# Nanobody Side Chains Facing the C-Terminal Domain of a Pedobacter RNA Polymerase Alpha Subunit

The target is an RNA polymerase alpha subunit C-terminal domain-containing protein from Pedobacter.

Target sequence: MRKITYNEYLEALEKVNIFHRQVQRELAEAGVSVKKYENNTADGNLISLLQKRGSKRMLYAITSFLQSESIYNKIPFLSIEEVSIAFFVGKYTLNQLKSIRNLGPSSLLLLNKILLDAGYGLSLK

Starting nanobody sequence: EVQLVESGGGLVQAGGSLRLSCAASGFTVGRYDMYWYRQAPGKEREWVAAIRSGGRTYYADSVKGRFTISRDNSKNTVYLQMNSLKPEDTAVYYCNVILNERYEPAKNYWGQGTQVTVSS

The two are predicted to dock like this:
């Protein structure tokens, strides 16, 4: 029996993200008030959300990554504290994030869960 | 269907000017942040300018003071005015939008690009 690879795990995670967001959308369209799914994201930004819901290890890894992206002119923000959740989820994929220094599988899974709970789903590719 | 179509590229001498256009369809330009990127041969694509949905603009240090991003919502078009062009600005220029509505799949769209060549 072959074991499931990390890449196969991320493929499954993308399907989970798609399905979960589909359910969230259907509930919102039906007018169902589900406070745990409603806009619990601060009107702020990615870093604020991760400070509130994440771990120090994950926050450090993401902060370091975004600082590098800023230095190399890959993101259009004056400071990484301005990076919006929507931009981050649209800019970066699971395949890119898995390669971030010090962002191991458990931290990536936590990051994915935090974003998904806020109504945003990371794509694989 | 979402489309971004860049135009206005060409050959220009150093010190010259060009205006790029990005005609958008399938979404409303003023609702989303819009970006210009460029890619020189053998290099990674790099961000050049952004205009936020609220109208605020941002520029990479290498183009600040020389390039201006703007939009015309009535024409659903984003512009990049490029002044004081340098040979280092030679690249394919791309228009970009990320449509990431809450509860919908994120969609990252790119145009086909327009070539800008700055001769010395």
């Amino acid at each position: 029996m072959r074991k499931i690879t990390y890449n196969e795990y991320l493929e499954a995670l993308e399907k989970v993200n798609i399905f979960h967001r589909q359910v969230q959308r259907e509930l919102a369209e039906a007018g169902v008030s589900v406070k745990k799914y409603e806009n619990n994201t601060a009107d702020g930004n990615l870093i604020s959300l991760l400070q509130k819901r994440g771990s120090k290890r994950m926050l450090y890894a993401i902060t370091s990554f975004l600082q590098s992206e800023s230095i190399y002119n890959k993101i259009p923000f004056l400071s990484i504290e301005e990076v919006s959740i929507a931009f981050f989820v649209g800019k970066y994929t699971l395949n890119q994030l898995k390669s971030i220094r010090n962002l191991g599988p458990s931290s990536l899974l936590l990051l994915n869960k935090i974003l998904l709970d806020a109504g945003y789903g990371l794509s694989l590719k | 269907e979402v489309q971004l179509v860049e135009s206005g590229g060409g050959l220009v001498q150093a010190g010259g000017s060009l205006r790029l256009s990005c005609a958008a369809s399938g979404f409303t330009v003023g609702r989303y942040d819009m970006y210009w990127y460029r890619q020189a041969p053998g290099k990674e694509r790099e961000w050049v300018a952004a205009i936020r949905s609220g109208g605020r603009t941002y520029y990479a240090d290498s183009v600040k003071g020389r390039f201006t991003i703007s939009r015309d919502n009535s024409k659903n078009t984003v512009y990049l005015q490029m002044n004081s062009l340098k040979p280092e600005d030679t690249a394919v220029y791309y228009c970009n939008v990320i449509l990431n509505e809450r509860y919908e799949p994120a969609k990252n769209y790119w145009g086909q690009g327009t070539q800008v060549t700055v001769s010395s």

Both chains are numbered sequentially from their first residue, without an antibody numbering scheme. Every structure described here is a computed model, and every statement about binding is likewise a prediction, not a measurement.

## The CDR3 loop and its CDR1 and CDR2 neighbours

The first mutant carries two edits in CDR3 of the binder: isoleucine in place of Arg102 and serine in place of Tyr103. The working design is, at this point, the starting sequence, and its modelled placement on the target is too uncertain to say what either residue touches. The mutant is predicted to bind about as well as the working design, so neither edit is kept. Its own placement is equally uncertain, and the contacts cannot explain why the loss of a positive charge and an aromatic ring leaves the prediction level.

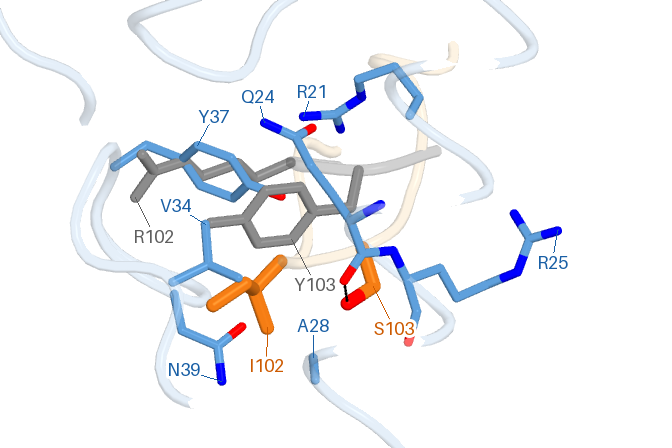
Close-up of isoleucine in place of Arg102 and serine in place of Tyr103, with the old side chains in gray, the new ones in orange and the target's residues, including Arg21, Gln24 and Arg25, in blue. Dashes in these pictures mark polar contacts in a single prediction; the text counts only contacts that most of the models share.

The next mutant moves to the other two loops, with lysine in place of Tyr35 in CDR1 and histidine in place of Tyr58 in CDR2. The contacts of both tyrosines remain unresolved in the working design. Predicted binding is weaker, and the starting sequence stands. No reliable contacts appear for the new residues either. Both edits remove a tyrosine, a side chain that can pack and hydrogen-bond at once, and that may be part of the cost, but the pair cannot be separated.

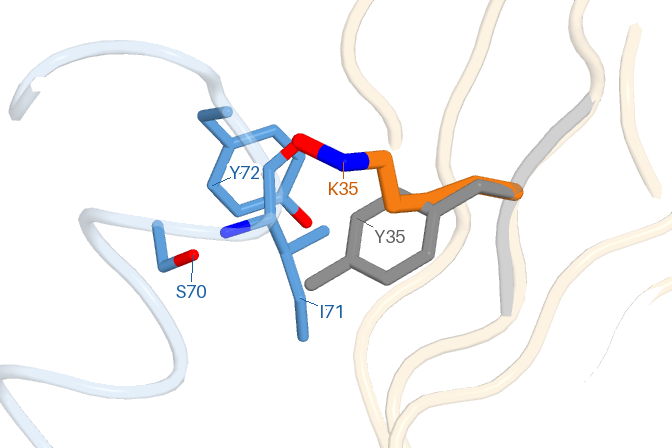
Close-up of lysine in place of Tyr35, with the old binder laid onto the new pose and the target's Ser70, Ile71 and Tyr72 drawn.

A single edit follows in CDR3: methionine in place of Glu104. What Glu104 touches is still unknown, because the working design has no dependable placement. By the score, the mutant is on a par with the working design, which stays unchanged. Methionine swaps a negative charge for a flexible hydrophobic chain, yet without a trustworthy model there is no contact to show what that swap does.

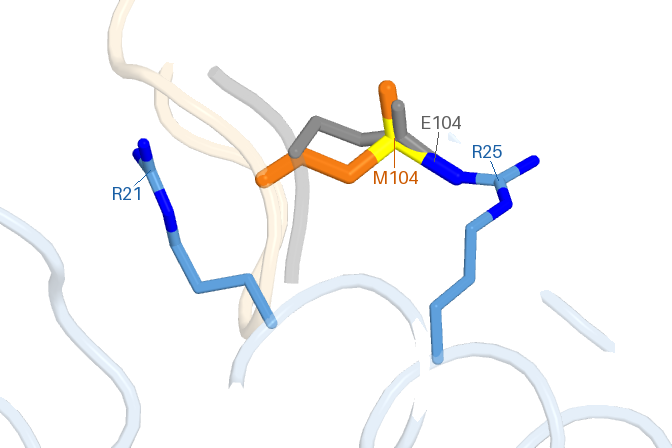
Close-up of methionine in place of Glu104, with the target's Arg21 and Arg25 drawn.

Another mutant pairs lysine in place of Tyr58 in CDR2 with glycine in place of Tyr103 in CDR3. The model does not settle where either tyrosine lies against the target. The pair comes out behind in the prediction and is set aside. The new contacts are also unresolved. Glycine has no side chain to pack with, which may contribute, though the lysine edit could equally be responsible.

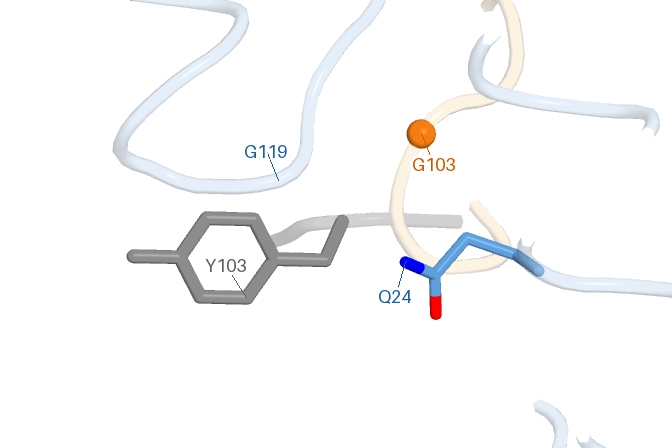
Close-up of glycine in place of Tyr103, with the old binder laid onto the new pose and the target's Gln24 and Gly119 drawn.

The following mutant has one edit, serine in place of Asn100 in CDR3. As with the earlier positions, the contacts of Asn100 cannot be read from the working design. The mutant is a better predicted binder, and Ser100 becomes part of the working design. The model now settles into a confident placement, in which the side chain of Ser100 hydrogen-bonds to the backbone of the target's Ala86 and packs against that residue. A likely reason is that serine is small enough to sit close to a helix while still offering a polar group. Because this is the only edit, the predicted gain belongs to it.

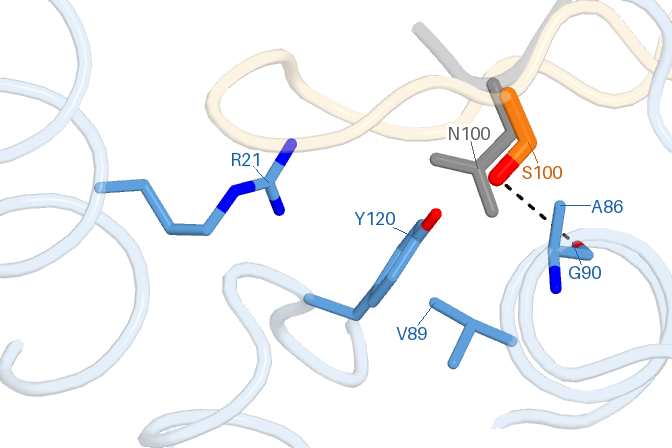
Close-up of serine in place of Asn100, with the target's Ala86, Val89 and Gly90 among the residues drawn.

## CDR2 and the far end of CDR3

The next mutant combines tyrosine in place of Arg52 in CDR2 with glutamate in place of Asn108 near the end of CDR3. In the working design, Arg52 only grazes the target's Pro76 and Phe77, while the side chain of Asn108 hydrogen-bonds to the backbone of Gly90. The double edit is predicted to be advantageous, and both changes are kept. Tyr52 now packs on Phe77 and its side chain hydrogen-bonds to the backbone of Pro76; Glu108 forms a salt bridge with Lys91. Nearby, the binder's framework residue Trp47 gains packing on Leu78. An aromatic ring against Phe77 and opposite charges at Lys91 are both plausible sources of the improvement, but the pair does not show how much each contributes.

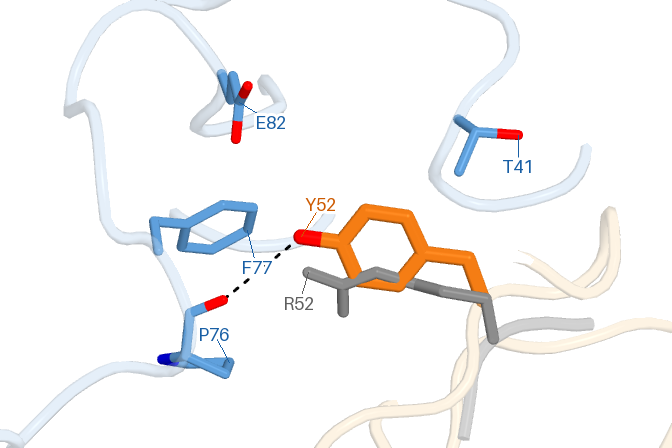
Close-up of tyrosine in place of Arg52, with the target's Pro76, Phe77 and Glu82 among the residues drawn.

## CDR1 and the body of CDR3

In this mutant, methionine stands in place of Arg31 in CDR1 and serine in place of Tyr103 in CDR3. Arg31 makes no lasting contact with the target. Tyr103 packs on Gln24, Arg25, Ala28 and Gly119, and also shares a backbone-to-backbone hydrogen bond with Gly119. Predicted binding is weaker, so both original residues stay. Ser103 packs only on Gln24 and the backbone bond is gone. Contacts made by the binder's Ser100 with Ala86, and by its Arg102 with Ala118 and Tyr120, disappear as well. Met31, like Arg31, finds no stable partner. Serine is probably too small to cover the surface that tyrosine covers, although the edit at position 31 is not ruled out as a factor.

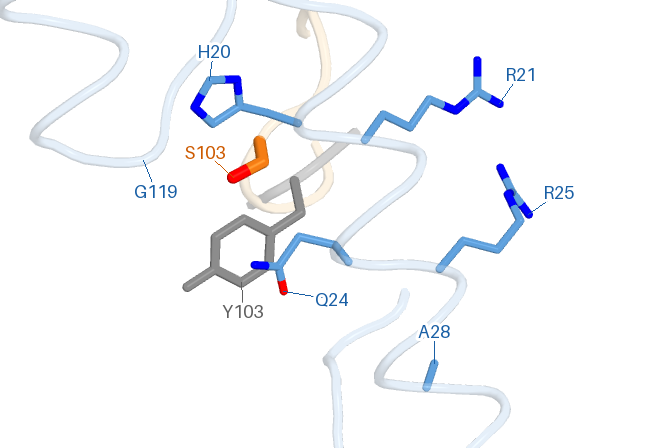
Close-up of serine in place of Tyr103, with the target's Gln24, Arg25, Ala28 and Gly119 among the residues drawn.

Next come arginine in place of Tyr35 in CDR1 and phenylalanine in place of Tyr59 in CDR2. Tyr35 packs on the target's Pro76 and Phe87, whereas Tyr59 makes only slight contact with Leu78. By the score this mutant is far inferior, and the working design is unchanged. The confident placement is lost, so the new contacts cannot be described. A charged arginine is presumably a poor match for the hydrophobic pair Pro76 and Phe87, with the caveat that the edit at position 59 came along with it.

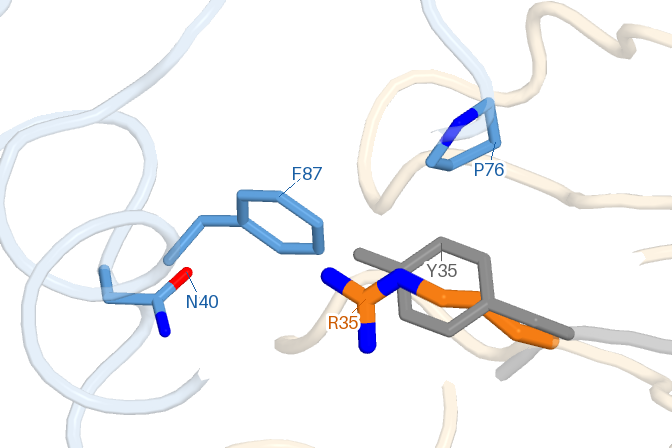
Close-up of arginine in place of Tyr35, with the target's Asn40, Pro76 and Phe87 drawn.

A further mutant has tryptophan in place of Tyr32 in CDR1 and leucine in place of Ile98 at the start of CDR3. Tyr32 has no steady contact with the target; Ile98 packs on Phe87, Gly90 and Lys91. The mutant is a much poorer predicted binder and is not adopted. Leu98 still packs on Phe87 and Gly90 but no longer on Lys91, and the binder's Ala106 loses its packing on Val89. Trp32 gains nothing lasting. Leucine has the same size as isoleucine but a different shape, which may fit less well here, yet these modest contact losses do not fully account for so large a drop.

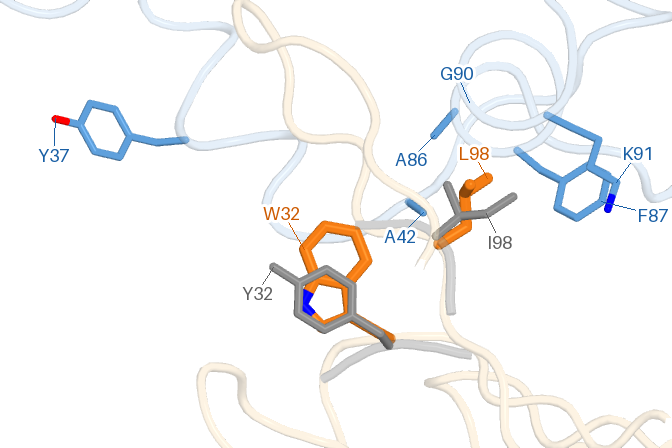
Close-up of leucine in place of Ile98 and tryptophan in place of Tyr32, with the target's Phe87, Gly90 and Lys91 among the residues drawn.

Two conservative edits are tested together next: phenylalanine in place of Tyr35 and phenylalanine in place of Tyr103. Tyr35 packs on Pro76 and Phe87, and Tyr103 has the packing and backbone bond already described. The pair is predicted to be severely damaging, and both tyrosines remain. Even so, Phe35 keeps the same two partners. Phe103 keeps Gln24, Arg25, Gly119 and the backbone bond, exchanging only Ala28 for Val34. What both edits remove is a hydroxyl group, but no hydrogen bond from either one is seen in the working design, so the contacts leave the size of the loss unexplained.

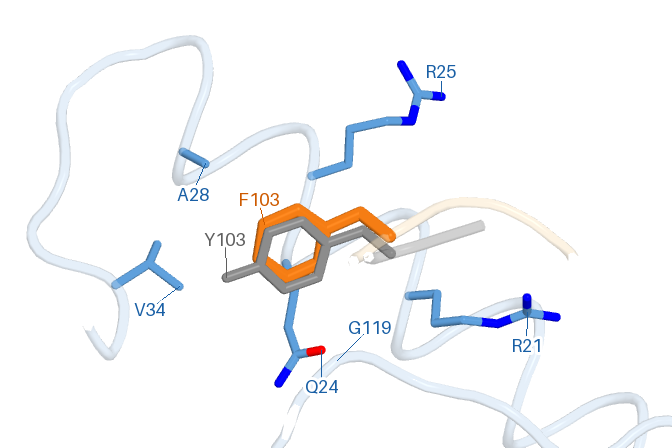
Close-up of phenylalanine in place of Tyr103, with the target's Gln24, Arg25, Ala28, Val34 and Gly119 among the residues drawn.

## Position 102 and the middle of CDR2

This mutant carries one edit, tyrosine in place of Arg102 in CDR3. Arg102 forms a salt bridge with the target's Glu38, its side chain hydrogen-bonds to the backbone of Ala118, and it packs on Gly119 and Tyr120. The mutant comes out behind in the prediction, and Arg102 is retained. Tyr102 packs on Lys35 instead, and the backbone bond between the binder's Tyr103 and Gly119 is lost. The likely reason is that tyrosine has no positive charge with which to answer Glu38.

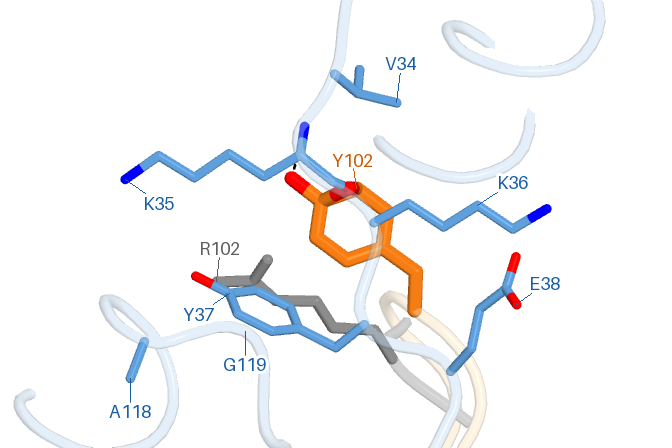
Close-up of tyrosine in place of Arg102, with the target's Lys35, Glu38, Ala118 and Gly119 among the residues drawn.

The next mutant places asparagine in place of Arg31 in CDR1 and arginine in place of Tyr52 in CDR2, which restores the starting residue at position 52. Arg31 has no steady partner, while Tyr52 hydrogen-bonds to the backbone of Pro76 and packs on Phe77. The score places this mutant below the working design, which keeps Arg31 and Tyr52. Arg52 still packs on Phe77 but lacks the hydrogen bond, and Trp47 no longer packs on Leu78. Asn31 merely brushes Tyr37. Arginine's charge probably suits this largely hydrophobic patch less well than an aromatic ring does, though the two edits are not separated.

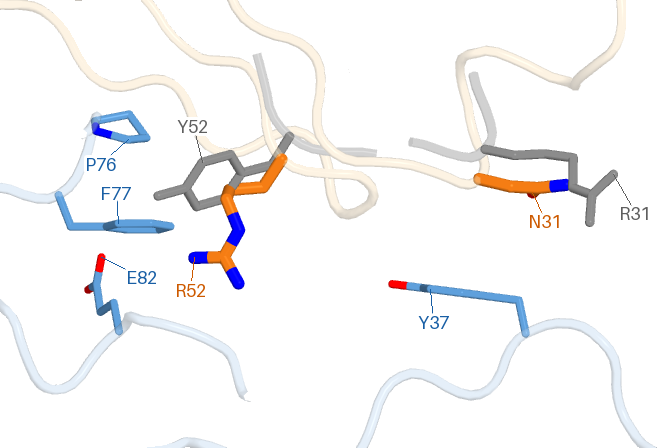
Close-up of arginine in place of Tyr52 and asparagine in place of Arg31, with the target's Tyr37, Pro76, Phe77 and Glu82 drawn.

Here phenylalanine is in place of Tyr58 in CDR2 and asparagine in place of Arg102 in CDR3. Tyr58 has only a light contact with Glu82; Arg102 holds the salt bridge, hydrogen bond and packing noted above. Predicted binding is far weaker, and neither edit is taken up. Phe58 lightly touches Leu78 and Glu82, and Asn102 does little more than graze Arg21. Tyr103 exchanges its bond and packing with Gly119 for a hydrogen bond from its backbone to Arg25, and Ser100 leaves Ala86. Asparagine is shorter than arginine and uncharged, so it cannot replace the salt bridge; that is a probable part of the loss, not a proven share.

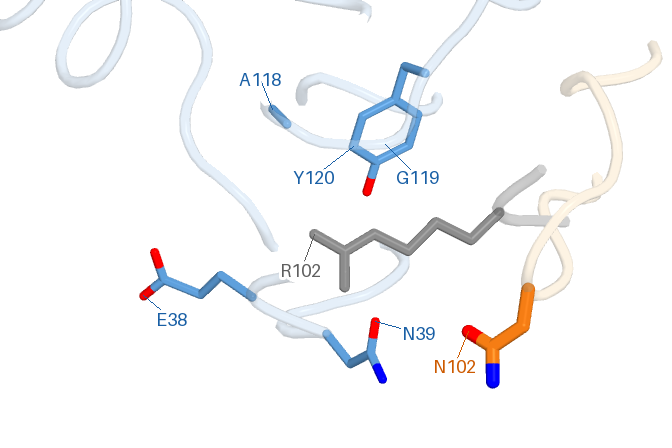
Close-up of asparagine in place of Arg102, with the target's Glu38, Ala118, Gly119 and Tyr120 among the residues drawn.

## The centre of CDR3 and the base of CDR2

Glycine in place of Ser100 and aspartate in place of Glu104 make up another CDR3 mutant. Ser100 packs on Ala86, and Glu104 both packs on Arg25 and forms a salt bridge with it. The combination is predicted to be strongly damaging, and the working design stands. No confident placement remains from which to read new contacts. Aspartate keeps the negative charge but is shorter, and glycine has no side chain at all, so lost reach and lost packing are both reasonable suspects.

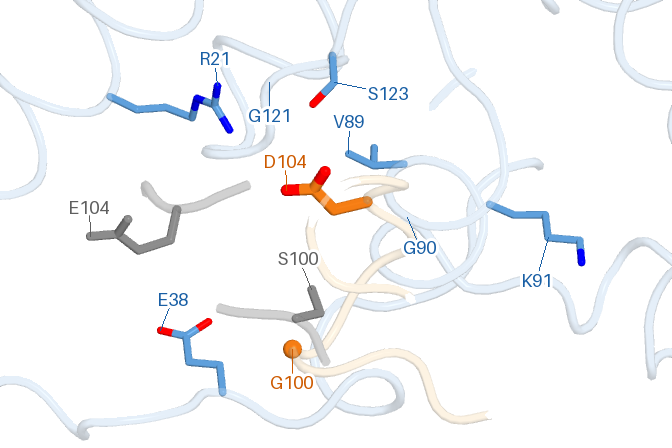
Close-up of glycine in place of Ser100 and aspartate in place of Glu104, with the mutant laid onto the earlier design's pose and target residues including Val89, Gly90 and Lys91 drawn.

The next mutant edits CDR2 twice, with serine in place of Ala50 and glutamine in place of Tyr59. Ala50 makes slight contact with Pro76, and Tyr59 makes slight contact with Leu78. This mutant is superior by the score, and both edits enter the working design. The side chain of Ser50 hydrogen-bonds to the backbone of Pro76, while Gln59 touches Leu78 as lightly as before. Trp47 adds packing on Phe77, and Tyr58 now packs on Leu78. Serine supplies a polar group that alanine lacks, which probably helps, although the effect of Gln59 is not isolated.

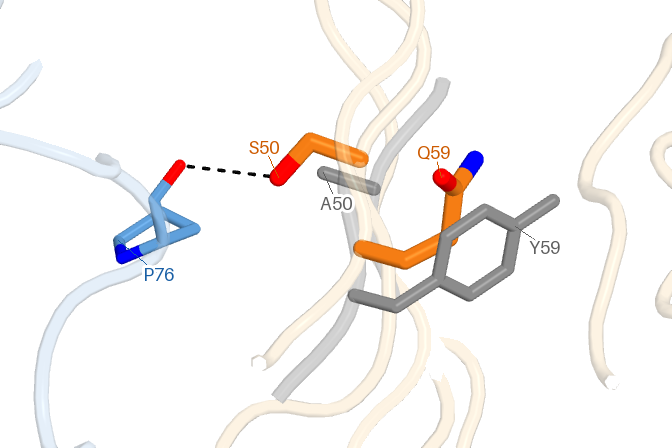
Close-up of serine in place of Ala50 and glutamine in place of Tyr59, with the target's Pro76 drawn.

## The complete interface

That mutant is the best design overall, and its predicted binding is far stronger than that of the starting sequence. It differs from the start by Ser50, Tyr52, Gln59, Ser100 and Glu108.

Final nanobody sequence: EVQLVESGGGLVQAGGSLRLSCAASGFTVGRYDMYWYRQAPGKEREWVASIYSGGRTYQADSVKGRFTISRDNSKNTVYLQMNSLKPEDTAVYYCNVILSERYEPAKEYWGQGTQVTVSS

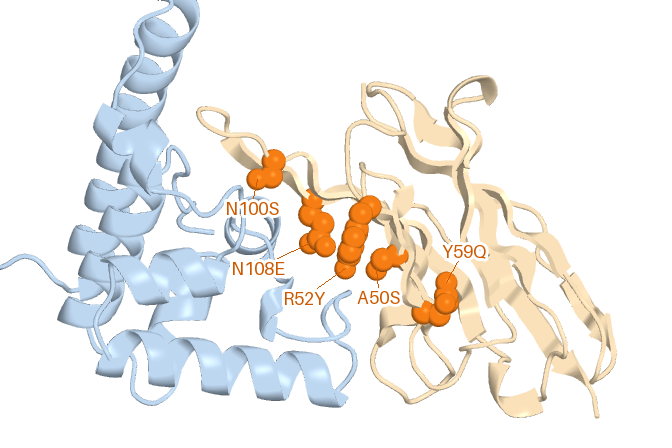
The whole final complex, with the target in pale blue, the binder in pale orange and the side chains that differ from the start, at positions 50, 52, 59, 100 and 108, as orange spheres.

## What this target wants from a binder

The predictions favor a binder that covers the target's hydrophobic loop, Ile75 to Leu78, with aromatic side chains and small polar ones. In the final model Trp47 packs along this loop, Tyr52 packs on Phe77, Tyr58 on Leu78, and Ser50 and Tyr52 both hydrogen-bond to the backbone of Pro76. Arginine at position 52 is disfavored in both comparisons, each time alongside another edit. Tyr35, against Pro76 and Phe87, is best left as tyrosine: lysine, arginine and even phenylalanine all appear in losing pairs. The same holds at position 58 for histidine, lysine and phenylalanine.

In CDR3, position 100 favors a small polar residue beside Ala86. Serine improves on asparagine by itself, while glycine appears in a losing pair. Position 98 seems to favor isoleucine over leucine, with the same doubt about a paired edit. Position 103 favors tyrosine next to Gln24, Arg25, Ala28 and Gly119. No replacement there improves the prediction, though serine makes no difference in one early pair.

Charge should match the target's own. Glu104 faces Arg25 and Glu108 faces Lys91, while framework Glu44 pairs with Lys74. The evidence at 104 is mixed, since methionine scores level before any confident placement exists. Arg102 is favored over tyrosine in a direct test; its salt bridge with Glu38 is absent from the final model, where it packs on Ala118, Gly119 and Tyr120.

The predictions advise against placing charge on the Pro76 and Phe87 patch, trimming the large CDR3 side chains, or assuming that a conservative swap is harmless. Positions 31 and 32 make no steady contact, and their edits are never tested alone, so their preferences remain open, as does the value of glutamine at 59.